# Mutations in a nanobody modelled against a Streptomycetaceae thioesterase domain

The starting design is a nanobody (VHH) of 113 residues that meets its target, a thioesterase domain-containing protein from Streptomycetaceae, through all three CDR loops. Every structure and binding outcome here is computed, not measured in an experiment.

Target sequence: MGDRPVLGVEETRLLLAEYLPGEKGLDVVEVSADGLVLTVCPSRLPVRPGGTVSGPALFAFADVAGYVAVSAYLGATPSATLTSSSISFLEAVEPGELRARVRAERIGRRTGVFTARVEDGPGRTVALATLHFAFPGSRRRAP

Starting nanobody: QVQLVESGGGLVQPGRSLRLSCAASGYRLSIASRAWYRQAPGKQRELVASINVFGGPEYADSVKGRFTISRDNGKNTVYLQMNSLKPEDTAVYYCNVLHSTYWGQGTQVTVSS

Co-folded model of the target and the binder:
């Protein structure tokens, strides 16, 4: 089937704190065979004048979640670089807690493809991203 | 290794502008929150501005309306546009990954006639 994370929630939380020190309002709430779930407090996301969360903020959230997921799937690797991405904005997003559910679609020796599904409080998908990472120079932990 | 390099400091007259840059290398997540701090002679280092991972800025009251922090994630670089400079802005300006031990070496800004 697909790859699965090698870190648990607590190990992943420690890595998040190490690589994004001082970022408040982010929490790793699940790391399982179904991937990683990251939440963000609504106060951290820029809001447009019309009262909805901005597209760039939604993308940044998906990107952060992807990076955290790479760490959970590969262990404490020292670097990963986003090389390509796409995002679809499916719904206007009112301020509120958001979840990003991230799964590895393929993990190779030097690259990985991940999907991030951004969900609102009731669980509706509001954005969907595909994220391509390169893993330069580091050996990853095999599942 | 994380490395932060500031540039853009100098000597300017009051009322003029400067733009500081902070380039980062060795950091896995190029969009990590960044901050500018400053330290004037005989004073403690103080936070001037920060920008979070999502692009949300925060400013010290003393610089609001005059300074603008921004980021270019493609270049892993954070900027501080400093307008309407005053002698009180004279300090060494340091770039920092917010709440971390990663600091640049600093760039001197001197505002005097």
């Amino acid at each position: 089937m697909g790859d699965r994370p090698v870190l648990g929630v607590e190990e992943t939380r420690l890595l998040l704190a190490e690589y994004l020190p001082g970022e408040k309002g982010l929490d790793v709430v699940e790391v399982s065979a179904d991937g990683l779930v990251l939440t963000v407090c609504p106060s951290r996301l820029p809001v447009r004048p019309g009262g909805t969360v901005s597209g760039p903020a939604l993308f940044a959230f998906a990107d952060v979640a992807g990076y955290v997921a790479v760490s959970a799937y590969l262990g404490a690797t020292p670097s990963a670089t986003l090389t390509s991405s796409s995002i679809s904005f499916l719904e206007a997003v009112e301020p509120g807690e958001l979840r990003a559910r991230v799964r590895a679609e393929r993990i190779g020796r030097r690259t990985g493809v991940f999907t991030a599904r951004v969900e609102d409080g009731p669980g509706r998908t509001v954005a969907l991203a595909t994220l391509h990472f390169a893993f330069p120079g580091s050996r990853r932990r095999a599942p | 290794q994380v490395q932060l390099v500031e540039s853009g400091g100098g000597l300017v007259q009051p009322g003029r502008s400067l733009r500081l840059s902070c380039a980062a290398s060795g950091y896995r997540l190029s969009i990590a929150s960044r901050a500018w701090y400053r330290q004037a002679p005989g004073k403690q280092r103080e936070l001037v501005a920060s920008i979070n991972v999502f692009g949300g800025p925060e400013y010290a009251d003393s610089v609001k309306g005059r300074f603008t922090i921004s980021r270019d994630n493609g270049k892993n670089t954070v900027y501080l546009q400093m307008n309407s400079l005053k002698p009180e802005d004279t300090a060494v300006y340091y770039c920092n990954v917010l709440h971390s031990t990663y600091w640049g070496q600093g760039t001197q800004v001197t505002v005097s006639s």

Numbering is sequential along each chain rather than by an antibody scheme. CDR1 lies against target helix residues Y19, V64 and Y67 and hydrogen-bonds to target E23. CDR2 reaches from E23 to the target's R44, P46, A60 and F61, while CDR3 rests on the target loop at P21 and G22. Each design is made from the running best, initially this nanobody, and compared with it. Mutated positions always belong to the nanobody.

## Y to N at position 27 and V to L at position 97

In CDR1, Y27 lies against target Y19 and hydrogen-bonds to its backbone. In CDR3, V97 touches target P21. Set against the running best, the double variant is indistinguishable in predicted binding and is not kept. Neither new residue holds a lasting contact, and the backbone of nanobody S33 loses its hydrogen bond to target E23. These interactions appear dispensable here.

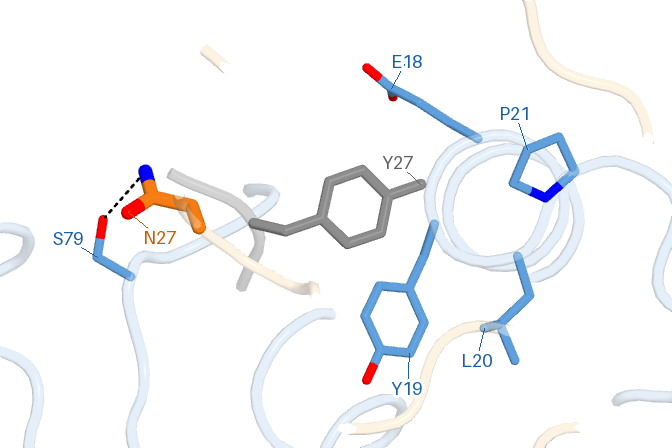
Y to N at position 27 near target Y19 and P21, with the old side chain gray, the new one orange and target residues blue. Only one of the repeated predictions is pictured each time, with dashes for its possible hydrogen bonds; the text goes by what most predictions agree on, which may be fewer bonds.

## I to V at position 31

I31 in CDR1 rests against target V64. The mutation has no appreciable effect on predicted binding and is dropped. The shorter valine no longer reliably reaches the target, suggesting that the original contact contributes little.

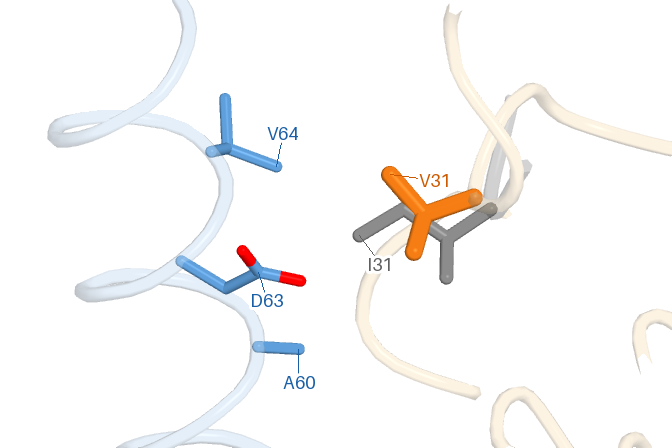
I to V at position 31, with target A60, D63 and V64.

## L to F at position 98 and S to I at position 100

In CDR3, L98 grazes target P21 and G22, and S100 sits against P21. The expected effect on affinity is detrimental, and the pair is discarded. The variant cannot be placed reliably on the target. Larger side chains may crowd the target loop, but neither mutation can be singled out.

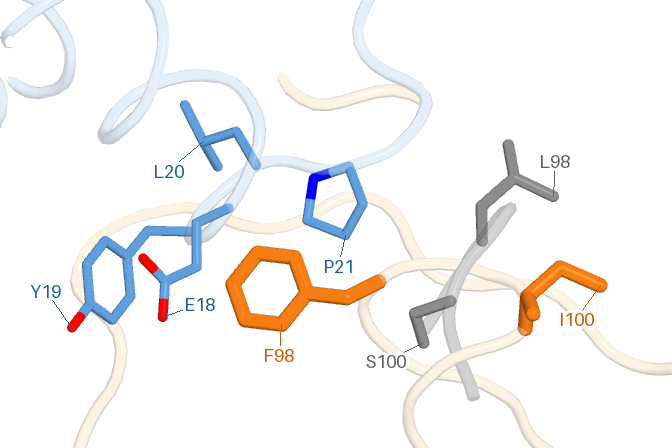
L to F at position 98 and S to I at position 100, overlaid on the earlier pose beside target Y19 and P21.

## S to Y at position 100

This design changes only S100, the neighbour of target P21. Its predicted binding is inferior to the running best, which stands. Again the binding arrangement is uncertain. With both isoleucine and tyrosine, a plausible explanation is too little room beside the proline.

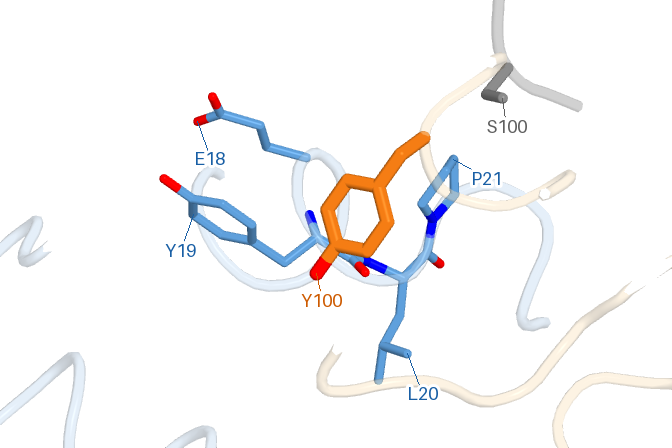
S to Y at position 100, overlaid on the earlier pose beside target Y19 and P21.

## G to T at position 56

G56 in CDR2 only brushes target P46. The mutation leaves modelled binding about the same and is not retained. T56 hydrogen-bonds to the backbone of target R44, while nanobody S33 loses its backbone bond to target E23. The added polar contact brings no evident net gain.

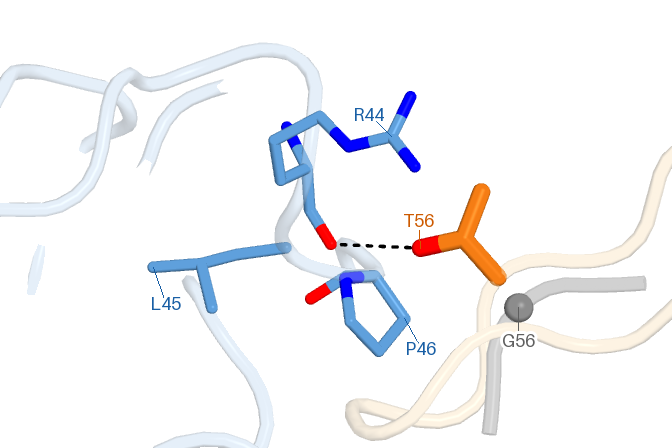
G to T at position 56, with target R44, L45 and P46.

## F to G at position 54

F54 in CDR2 nestles among target V40, R44, L45, P46, A60 and F61. The predicted effect on affinity is detrimental, so F54 stays. No dependable pose emerges. Glycine probably leaves this largely nonpolar pocket empty and makes the loop more flexible.

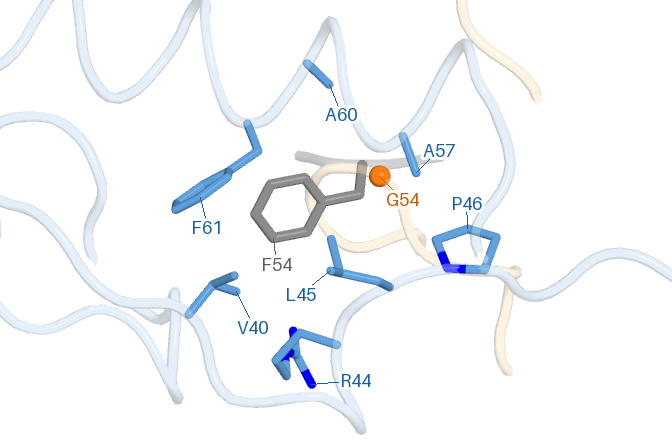
F to G at position 54, overlaid on the earlier pose among target V40, L45, A60 and F61.

## G to L at position 56

The glycine that skims target P46 now becomes leucine. This variant is far superior in predicted binding and becomes the running best. L56 lies against target R44 and P46, although nanobody S33 again loses its backbone bond to target E23. Leucine likely covers the proline ring and the aliphatic part of the arginine better than glycine or the small, polar threonine can.

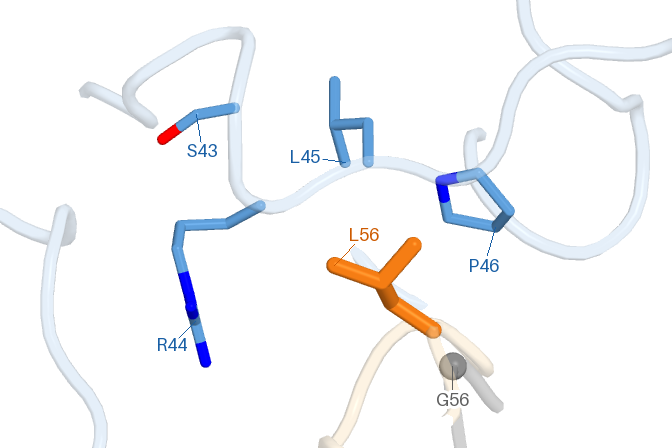
G to L at position 56, with target R44, L45 and P46.

## L to H at position 29

L29 in CDR1 has no persistent contact with the target. The mutation makes no clear difference to computed binding and is set aside. H29 also stays clear of the target, which probably explains the tolerance.

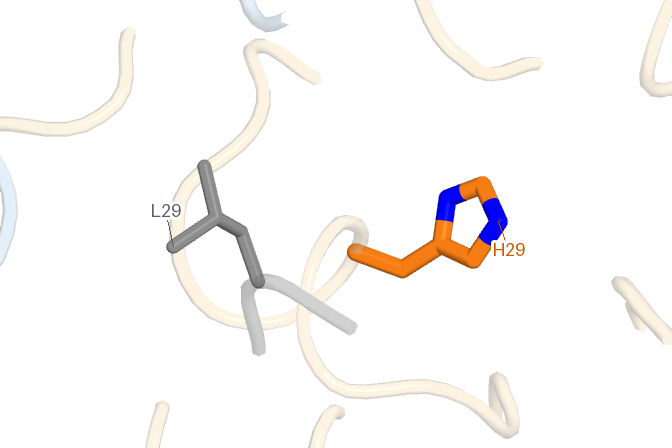
L to H at position 29, with the earlier nanobody overlaid on the new pose and no target residue near enough to draw.

## S to R at position 30 and I to L at position 31

In CDR1, S30 makes no regular target contact, and I31 touches target V64. The expected effect on affinity is beneficial, and both mutations join L56 in the running best. R30 forms a salt bridge with target D63, while L31 contacts target Y67 as well as V64. Charge pairing and broader nonpolar contact could each help, and their contributions cannot be separated.

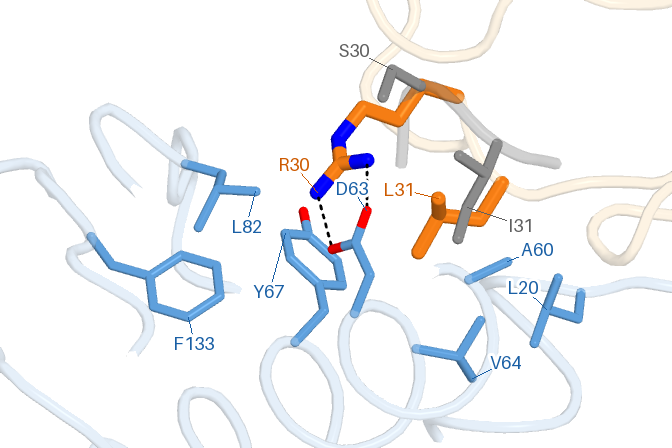
S to R at position 30 and I to L at position 31, with target D63, V64 and Y67.

## H to V at position 99

H99 in CDR3 spans target P21 and G22. The variant is inferior to the running best in predicted binding and is dropped. V99 keeps only P21, and nanobody L31 loses target V64, although nanobody N52 now touches and hydrogen-bonds to target E23. The smaller side chain may cover the loop less well and let the nanobody shift.

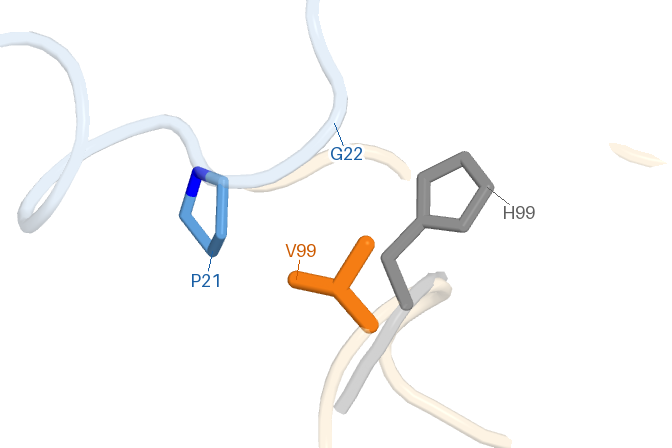
H to V at position 99, with target P21 and G22.

## L to K at position 56

L56 covers target R44 and P46. The mutation weakens modelled binding, so leucine remains. K56 touches the same residues, while nanobody R28 gains contact with target Y67 and nanobody N52 a hydrogen bond to target E23. The contacts alone do not explain the decline, but a positive charge beside R44 is plausibly unfavorable.

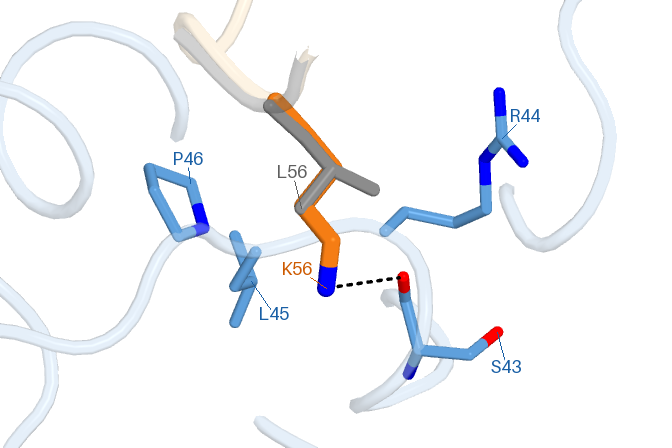
L to K at position 56, with target R44, L45 and P46.

## L to I at position 56

The same leucine, against target R44 and P46, is exchanged for its isomer. No appreciable effect on affinity is expected, and the running best stands. I56 keeps both contacts and adds target L45. Nanobody N52 trades its bond to the target R44 backbone for contact and a hydrogen bond with target E23, and nanobody V53 reaches target L20. Nonpolar bulk seems to matter more here than exact shape.

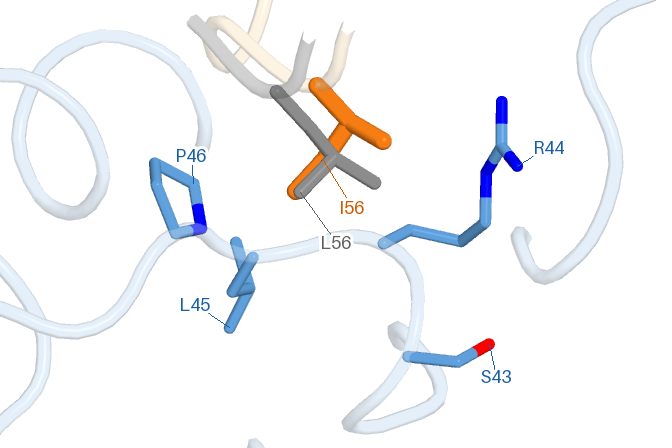
L to I at position 56, with target R44, L45 and P46.

## L to S at position 31 and N to H at position 52

L31 lies against target V64 and Y67, and N52 in CDR2 hydrogen-bonds to the backbone of target R44. The variant is far inferior in predicted binding and is discarded. Its position on the target is unresolved. Serine removes nonpolar surface and histidine may disturb the hydrogen bond, but either or both could be responsible.

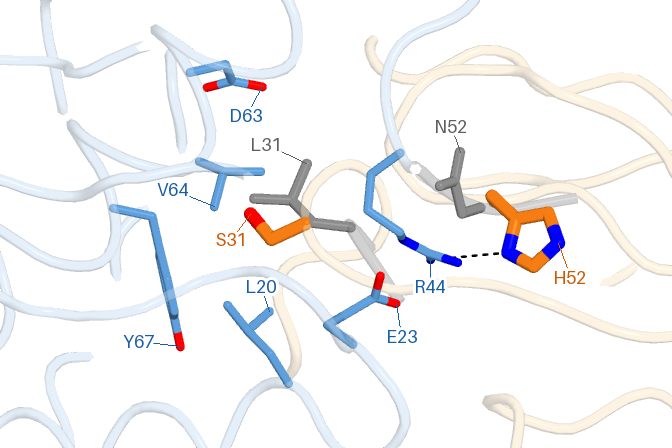
L to S at position 31 and N to H at position 52, with target E23, R44, V64 and Y67.

## R to P at position 28 and G to D at position 55

R28 in CDR1 now only grazes target E18, Y19, Y67 and T77, and G55 in CDR2 brushes target P46. The pair weakens predicted binding and is not kept. Neither replacement holds a contact, though nanobody S33 gains target G22, and nanobody N52 and V53 gain target E23. The contacts offer no clear explanation. Adding proline or removing glycine could strain either loop.

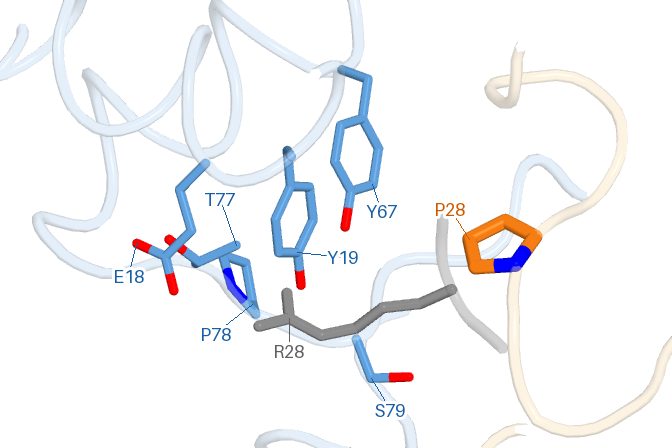
R to P at position 28, with target E18, Y19, Y67 and T77.

## L to Q at position 31

This design alters only L31, which sits on target V64 and Y67. The expected effect on affinity is detrimental, and leucine is retained. Q31 keeps no consistent contact. Valine also loses contact at this position, without penalty in the starting design, so the cost may reflect glutamine's polarity or the better fit of the leucine it replaces.

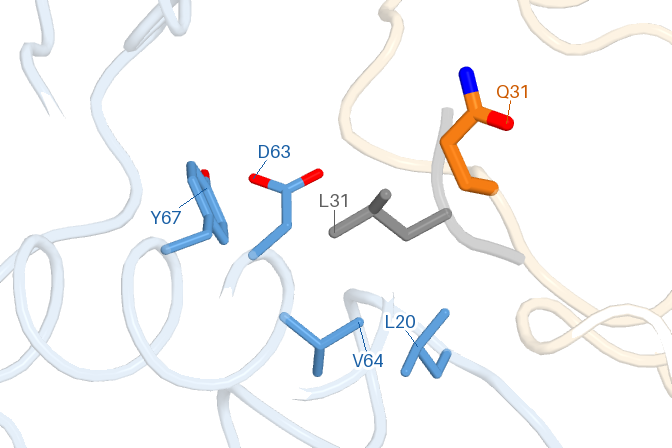
L to Q at position 31, with target L20, V64 and Y67.

## F to N at position 54

F54 at this stage sits among target L26, V40, R44, L45, A60 and F61. The variant is far inferior to the running best in predicted binding and is dropped. As with glycine, no trustworthy placement results. Both outcomes suggest that the pocket needs a large nonpolar occupant.

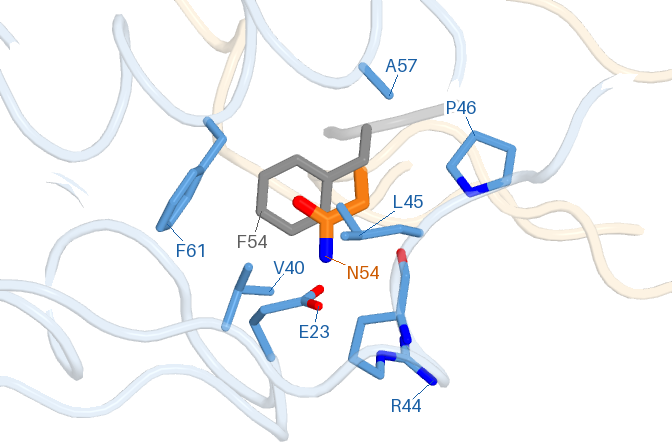
F to N at position 54, overlaid on the earlier pose among target V40, R44, L45 and F61.

## V to F at position 53

V53 in CDR2 touches target V64. The mutation greatly improves predicted binding and is carried forward. F53 extends across target A60, D63 and V64, probably covering helix surface that valine leaves exposed. Nanobody F54 gives up target V40 and R44 but gains V64, and nanobody A32 meets target P21. The hydrogen bond to target E23 now comes from nanobody N52 instead of S33.

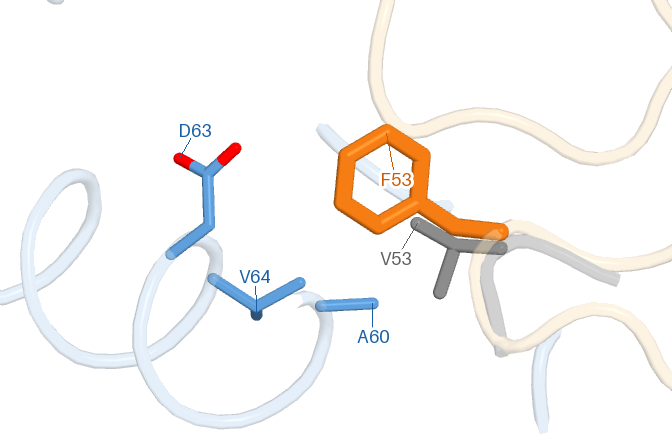
V to F at position 53, with target A60, D63 and V64.

## The final design and what the target favors

The best design overall carries R30, L31, F53 and L56. It has a confidently modelled interface and is predicted to bind far better than the start.

Final nanobody: QVQLVESGGGLVQPGRSLRLSCAASGYRLRLASRAWYRQAPGKQRELVASINFFGLPEYADSVKGRFTISRDNGKNTVYLQMNSLKPEDTAVYYCNVLHSTYWGQGTQVTVSS

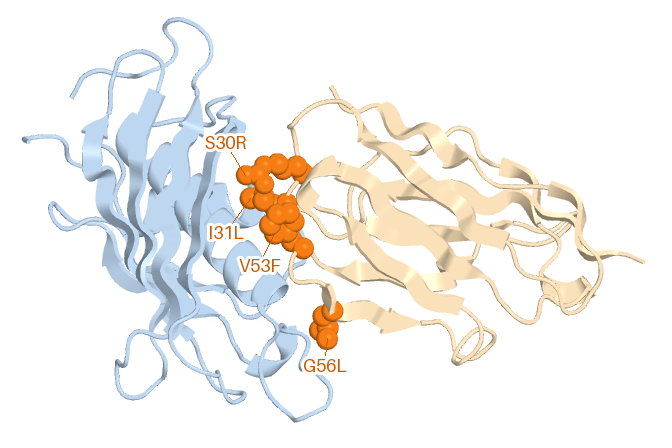
The final complex, with the target pale blue, the nanobody pale orange and side chains that differ from the start as orange spheres.

The predictions favor a nonpolar core built on CDR2. Nanobody F54 fills the pocket of target L26, L45, A60, F61 and V64, and F53 covers the adjoining helix. Position 56 suits leucine or isoleucine against target R44 and P46. In CDR1, L31 meets target L20, V64 and Y67, and R30 pairs with target D63, though the salt bridge's own contribution is untested.

Around this core, nanobody N52 hydrogen-bonds to target E23 and the R44 backbone, and H99 rests on target P21. Nanobody Y27 now lies against target Y67, A80 and T81 and bonds to the L82 backbone, an arrangement not probed by mutation.

The predictions disfavor small or polar residues at nanobody position 54, polar ones at 31, lysine at 56, valine at 99 and bulky side chains at 100. The clearest predicted gains come from adding well-placed nonpolar surface at positions 53 and 56.